Side-chain replacements in a minibinder against a phage integrase

The target was a phage integrase from Actinobacillus minor, possibly a single domain of it.

Target sequence: MKIKNAKPKAKDYSLFDGYNLHLLIKPNNSKLWKFIYQSPETGKRIKLSLGKYPFKTLTEAREEARNYYKLLSDGICPKTHLE

Starting binder sequence: NEEEEEEEHMSGLDKIMDKLFWIIDNIAFRIIKALRKSGGSKEQVQQVYMIAMQMKSLVHKIFFQQ

Computed backbone of the complex, before any changes:
């Protein structure tokens, strides 16, 4: 994942780092971590906000995504588990 | 004729990539649901998640490198 080389575009776009981790890059150069998955309970698409780059680093975002991915592999919805 | 499904604030390529990710996730979801109902192992479910992740990584590489 080449975050430092990711330039803003006229519209939103995302980089994908595996483990359902996305970095949303906005036209104003804001970079927002997202964990995007399909709920094992409902089948609906859920997008969790994990924080902003670079305040939340790539290493920190990866750790969170791996933890949520583990929950998914166990049949547990991350959003429901947190609430 | 044709349908206009693209959202104004997403690029055209990003919209296509997002739709492909959703298709991949839907297929994986159905496979995992079937595995769990038929007594599939935790390892089999994890393998489906890994394959889906690899497919999404490939799709992103193809579309983002433009």
């Amino acid at each position: 994942m080449k975050i430092k080389n990711a330039k803003p575009k006229a519209k939103d776009y995302s980089l994908f780092d595996g483990y359902n981790l996305h970095l949303l890059i906005k036209p104003n150069n804001s970079k927002l971590w997202k964990f995007i998955y399909q709920s094992p309970e409902t089948g609906k698409r859920i997008k969790l906000s994990l924080g902003k780059y670079p305040f939340k680093t790539l290493t920190e975002a990866r750790e969170e995504a791996r933890n949520y991915y583990k929950l998914l592999s166990d049949g547990i919805c991350p959003k429901t588990h947190l609430e | 004729n044709e349908e206009e499904e693209e959202e104004e604030h997403m690029s055209g390529l990003d919209k296509i990539m997002d739709k492909l990710f959703w298709i991949i996730d839907n297929i994986a979801f159905r496979i995992i649901k079937a595995l769990r109902k038929s007594g599939g192992s935790k390892e089999q479910v994890q393998q489906v998640y890994m394959i889906a992740m690899q497919m999404k990584s490939l799709v992103h590489k193809i579309f983002f490198q433009q």

No experiment stands behind these structures or binding outcomes; all are computed predictions.

The first candidate combined H9S and K56N in the binder, and predicted binding was reduced. H9, in the first helix, had made a backbone-to-backbone hydrogen bond with target D12. K56, in the second, had rested against target F16 and hydrogen-bonded to target N20. Asparagine may be too short to do both jobs, but the complex could not be modelled reliably, and the starting design remained the template.

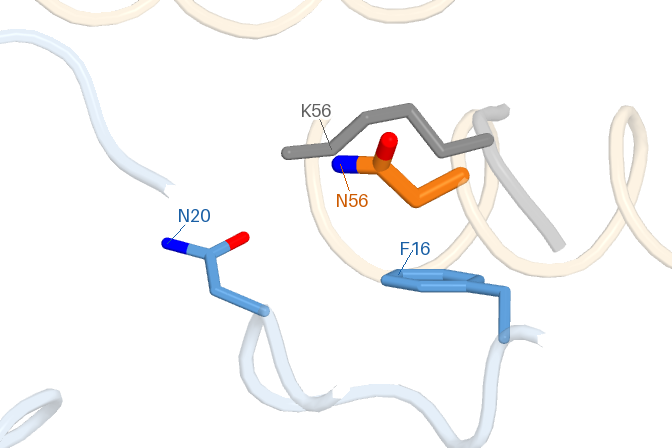
K56N overlaid on the earlier pose near target F16 and N20, with the old side chain gray, the new one orange and target residues blue. In every panel, a dashed line is a polar contact in that particular model; some don't hold up in repeat predictions, and the text doesn't count them.

D18I, in the binder's first helix, was predicted to bind much more weakly. The aspartate had formed a salt bridge with R45, on a strand of the target, and without it no dependable binding arrangement emerged. Isoleucine offers an arginine neither countercharge nor hydrogen-bond acceptors, so losing that pairing was the likely cause.

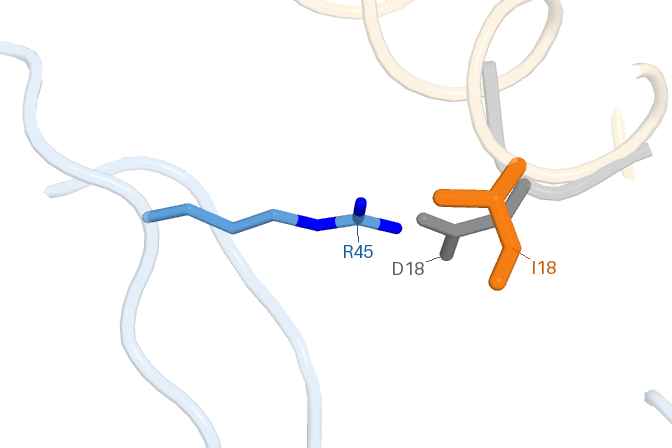
D18I overlaid on the earlier pose beside target R45.

With D18A and N26R together, the predicted effect was negative. Alanine removed the acid that had paired with target R45, while a long, positive arginine displaced the asparagine that had hydrogen-bonded to target Q38. The binder's placement became uncertain, and either replacement could have been responsible.

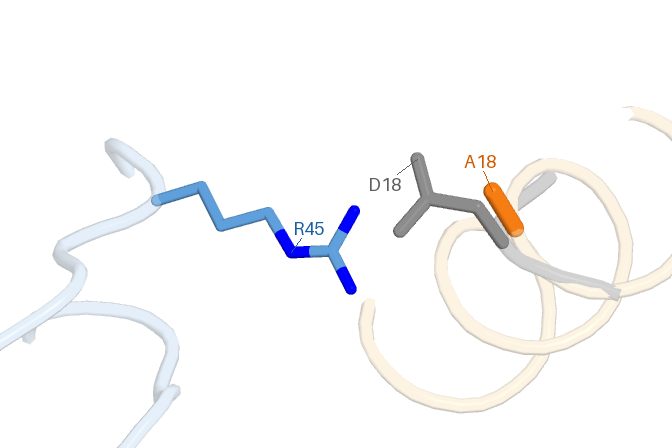
D18A overlaid on the earlier pose beside target R45.

H9Q left predicted binding essentially unchanged, and the template stayed as it was. The glutamine kept no consistent contact, whereas the histidine's backbone had bonded to that of target D12. That bond, near the binder's amino terminus, was apparently dispensable.

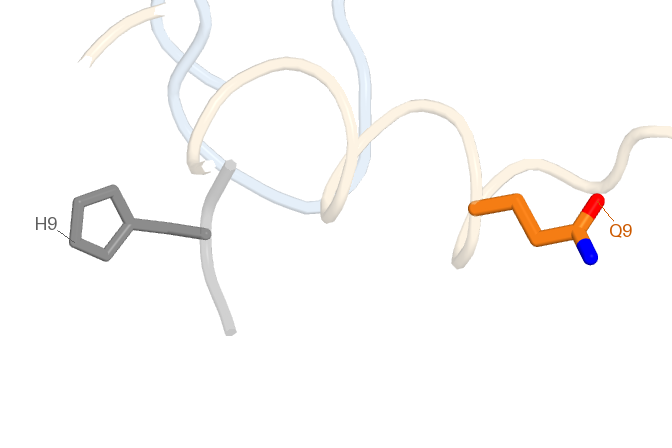
H9Q with the old binder overlaid on the new pose, and no target residue near enough to draw.

Next came Y49W with H60I, both in the binder's second helix, and predicted binding fell. Y49 had lain against Y69, L72 and S73 of a target helix and hydrogen-bonded to the L72 backbone. H60 had touched target L15 and F16 and bonded to the F16 backbone. Tryptophan changes the ring's size and donor geometry, and isoleucine has no side-chain donor, but with no trustworthy pose neither explanation could be checked.

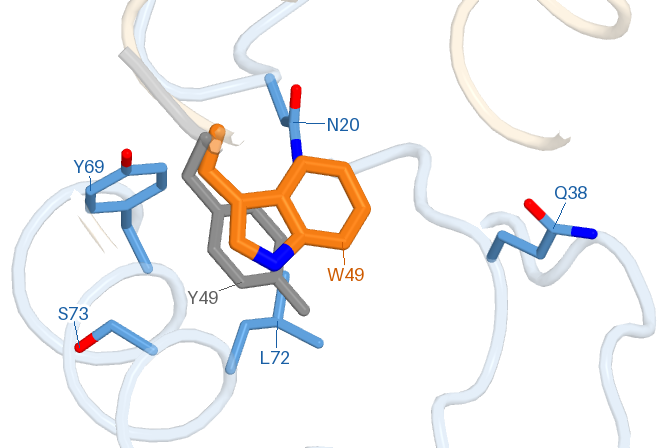
Y49W overlaid on the earlier pose among target N20, Q38, Y69, L72 and S73.

The candidate carrying E8D and K56Q was predicted to bind far more weakly. Binder E8 had used its backbone to hydrogen-bond to target K11, which aspartate could in principle also do. Suspicion therefore fell more on the loss of the long, charged K56 beside target F16 and N20, although the replacements were not separated and the docking was unreliable.

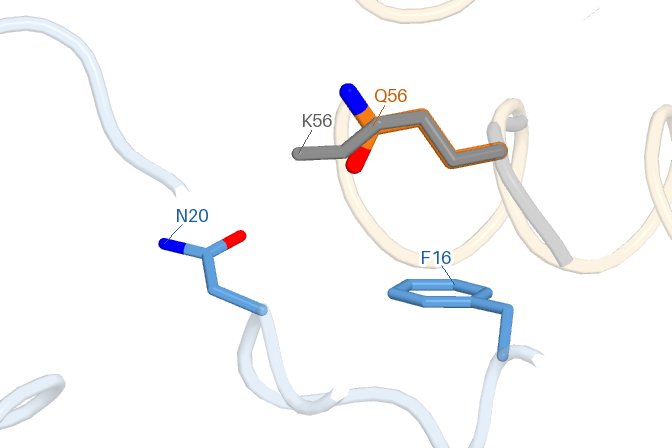
K56Q with target F16 and N20.

S11V and M53Q together improved predicted binding. Binder position 11 only grazed the target, at K11 and D12 as serine and at K11 as valine. In the second helix, M53 had packed against target G18 and Y19. Glutamine kept both contacts, added target Y69 and hydrogen-bonded to the Y19 backbone, while binder H60 lost its bond to the target F16 backbone. An amide of similar length to methionine plausibly suited this partly polar site, though the valine may have contributed. This candidate became the template.

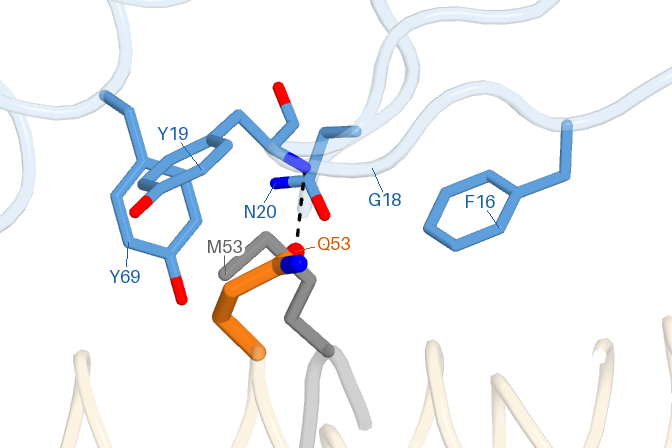
M53Q among target F16, G18, Y19, N20 and Y69.

Adding K15R and H60F made no appreciable difference to predicted binding. Binder K15 had no regular partner, and arginine there came close to the like charge of target K11. Phenylalanine at 60 touched target L15 as well as F16. Elsewhere, binder M10 gained packing on target K9, and binder N26 lost its bond to target Q38. Gains and losses may have cancelled, and neither replacement was kept.

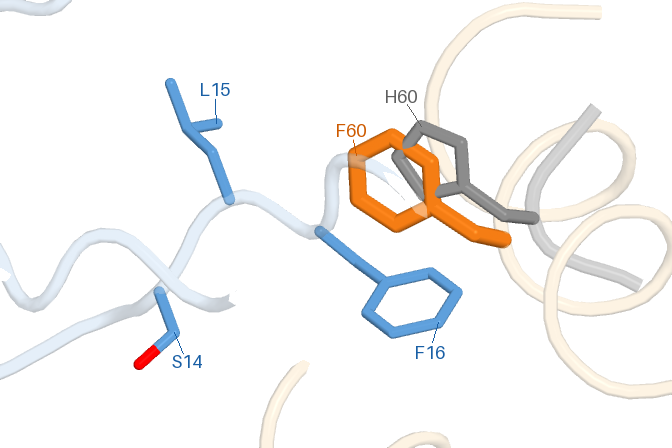
H60F beside target S14, L15 and F16.

M50K sharply reduced predicted binding. The methionine, in the binder's second helix, had only brushed target Y19 and Y69, and lysine brushed just Y69, yet the whole pose moved. Binder Q46 lost its contacts with target S73 and D74, and binder Q53 left target G18. New hydrogen bonds, from binder Q53 to target N20 and from binder R36 to the target S73 backbone, evidently did not compensate. A charge may be poorly accommodated at this aromatic edge.

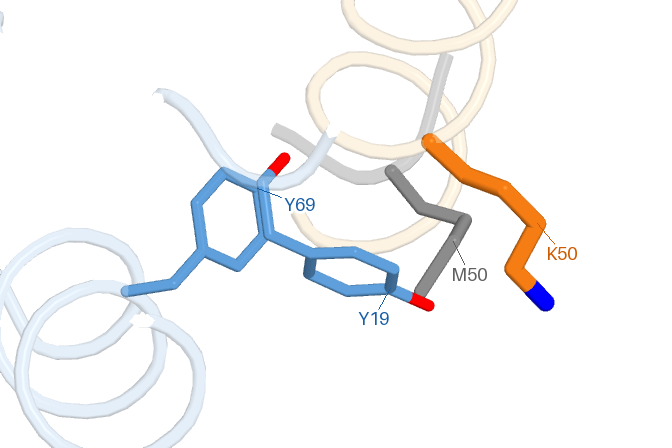
M50K near target Y19 and Y69.

For D18N with K56I, the predicted effect was strongly negative, and the model settled on no credible pose. Asparagine keeps the shape of aspartate but lacks the charge for a salt bridge with target R45. Isoleucine might still touch target F16 but cannot replace lysine's hydrogen bond to target N20. Two polar interactions were thus given up at once, at an unknown cost for each.

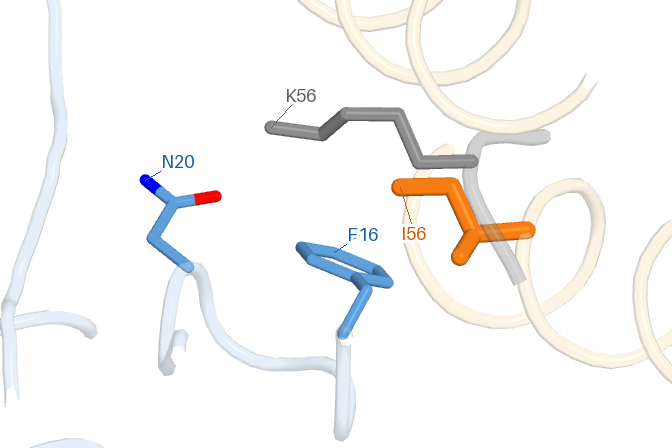
K56I with target F16 and N20.

F21W, in the binder's first helix, was predicted to weaken binding greatly. Phenylalanine had packed against target F16 and H22, and tryptophan met the same two residues, so the contacts did not explain the loss. Perhaps the larger ring fitted poorly between them.

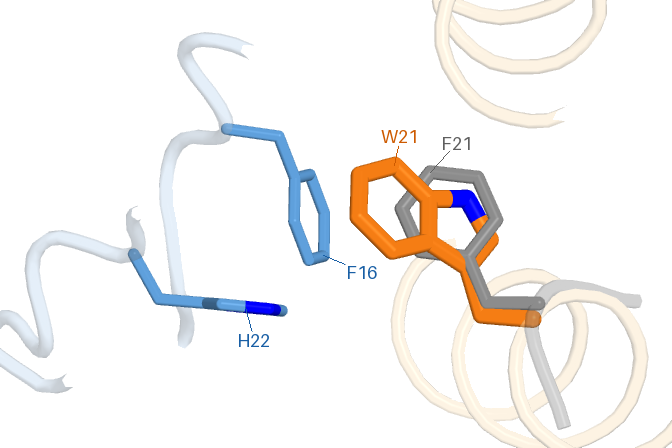
F21W against target F16 and H22.

When D18A was paired with F21I, predicted binding was reduced. Alanine lost the salt bridge to target R45, and isoleucine reached target F16 but not H22. The binder shifted, its H9 and M10 picking up contacts at the target's amino terminus, while its Q53 came off target G18 and its K56 came off target F16. The new peripheral contacts seemed a poor exchange for the central ones.

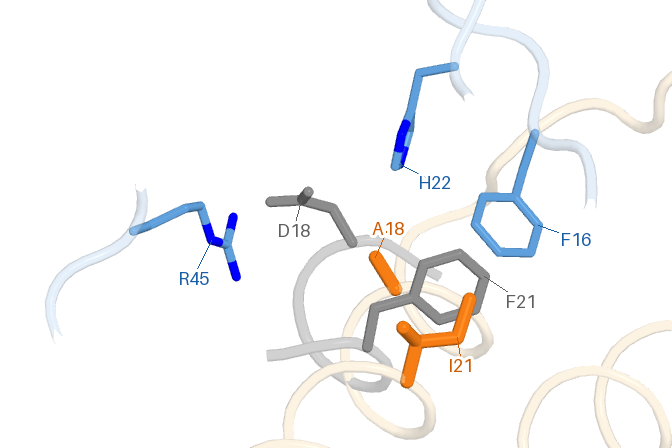
F21I and D18A with target F16, H22 and R45.

E7L with Q53L gave a large drop in predicted binding. Binder E7 had lain against target K9, and leucine made no lasting contact there. Leucine at 53 retained target Y19 and Y69 but lost G18 and the hydrogen bond to the Y19 backbone. Binder H60 regained its bond to the target F16 backbone, without rescuing the candidate. Either of the two lost polar side chains could have mattered.

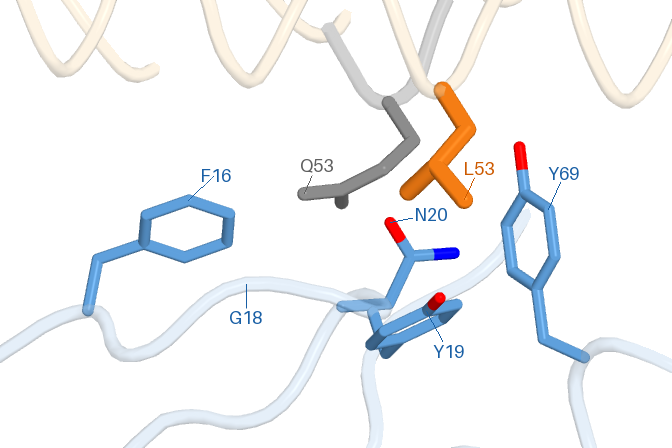
Q53L among target F16, G18, Y19, N20 and Y69.

Q53I alone was also predicted to bind much more weakly. Isoleucine preserved the packing on target G18, Y19 and Y69 but could not bond to the Y19 backbone. Nearby contacts rearranged: binder M50 packed on both target tyrosines, binder Q46 lost its bond to target D74, and a backbone bond to target Y69 passed from binder Y49 to Q46. Since leucine and the original methionine also belonged to designs predicted to be weaker, the simplest inference was that this site rewards glutamine's hydrogen bonding over hydrophobic packing alone.

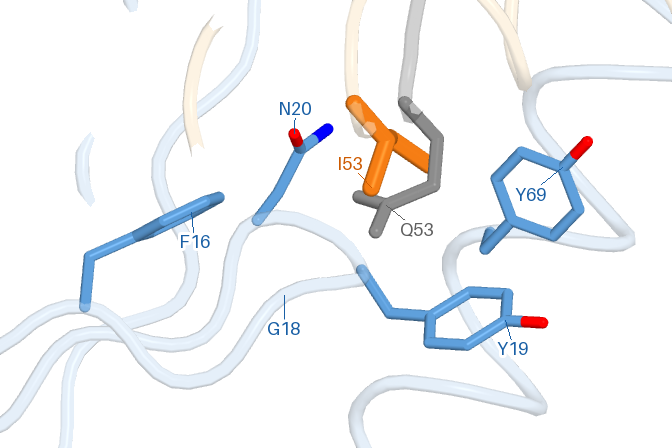
Q53I among target F16, G18, Y19, N20 and Y69.

With M10E, predicted binding stayed about the same, and the template was retained. Binder M10 had made only glancing contact with target K9, and glutamate found no stable partner despite the lysines in that target loop. Placing an acid in a basic neighbourhood was apparently not enough.

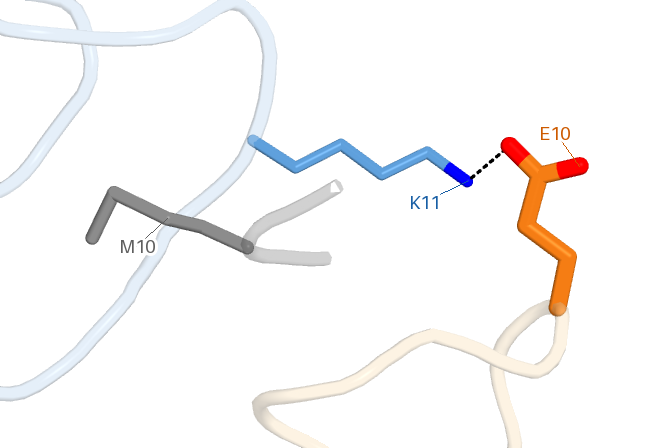
M10E near target K11, with the old binder overlaid on the new pose.

F29S combined with K56D had a strongly negative predicted effect. F29, in the binder's first helix, had covered target Q38, P40 and G43, a surface too broad for serine. Aspartate at 56 shortened the side chain and reversed the charge beside target F16 and N20. No convincing pose was obtained. That had happened with every replacement of K56, though always in the company of a second change.

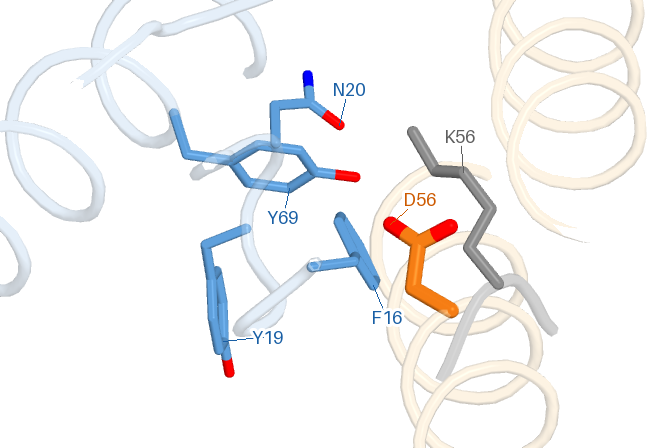
K56D overlaid on the earlier pose among target F16, Y19, N20 and Y69.

The pair F29T and F64V reduced predicted binding. Threonine only skimmed target Q38 and gave up the ring's contacts with target P40 and G43. Binder position 64 had no persistent contact in either the template or the candidate, so lost packing at 29 was the likelier cause, although an effect of valine on the binder's helix could not be excluded.

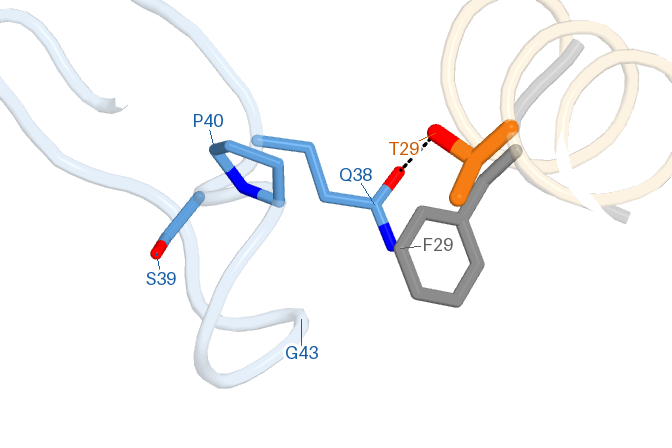
F29T beside target Q38, S39, P40 and G43.

H60N greatly improved predicted binding, and this candidate became the template. Histidine and asparagine both packed on target F16, so the local contacts did not account for the gain. The smaller amide may have let the second helix sit more comfortably, which would be consistent with the lack of benefit from phenylalanine there, but that remained conjecture.

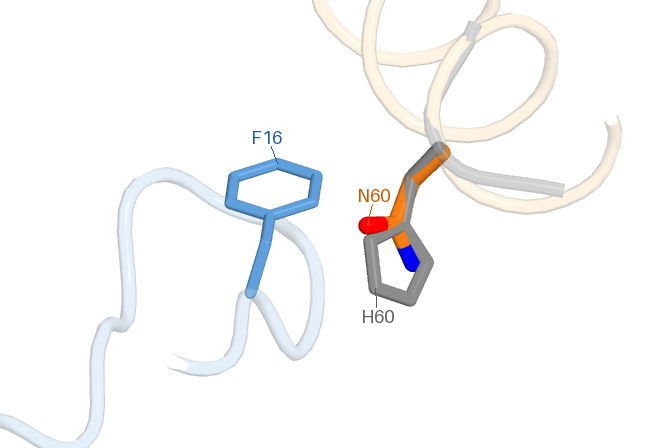
H60N against target F16.

That candidate was the best overall. It carried S11V, M53Q and H60N, had a confidently modelled interface, and was predicted to bind far more tightly than the starting design.

Final binder sequence: NEEEEEEEHMVGLDKIMDKLFWIIDNIAFRIIKALRKSGGSKEQVQQVYMIAQQMKSLVNKIFFQQ

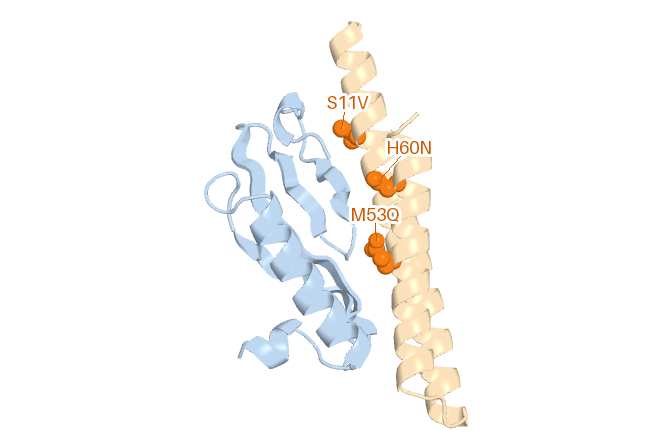
The whole final complex, with the target pale blue, the binder pale orange and the side chains that differ from the start as orange spheres.

Against this target, the predictions favored a first helix with an acid at 18 to pair with target R45, phenylalanine at 21 against target F16 and H22, and probably a broad ring at 29 over target Q38 and G43. Binder W22 and N26 completed that face against target Q38 and R45, though neither was tested alone. On the second helix, they favored glutamine at 53 to bond to the target Y19 backbone and asparagine at 60 beside target F16. Lysine at 56, bonding to target N20, and tyrosine at 49, against target Y69, L72 and S73, also looked worth keeping, on the weaker evidence of paired replacements.

The predictions argued against removing the charge at binder position 18, enlarging the ring at 21, putting lysine at 50, or using a branched hydrophobic side chain at 53. Positions 9 and 10 each tolerated a replacement without benefit. Throughout, additional contacts were a poor guide, and the fit of particular side chains to their partners appeared to matter more.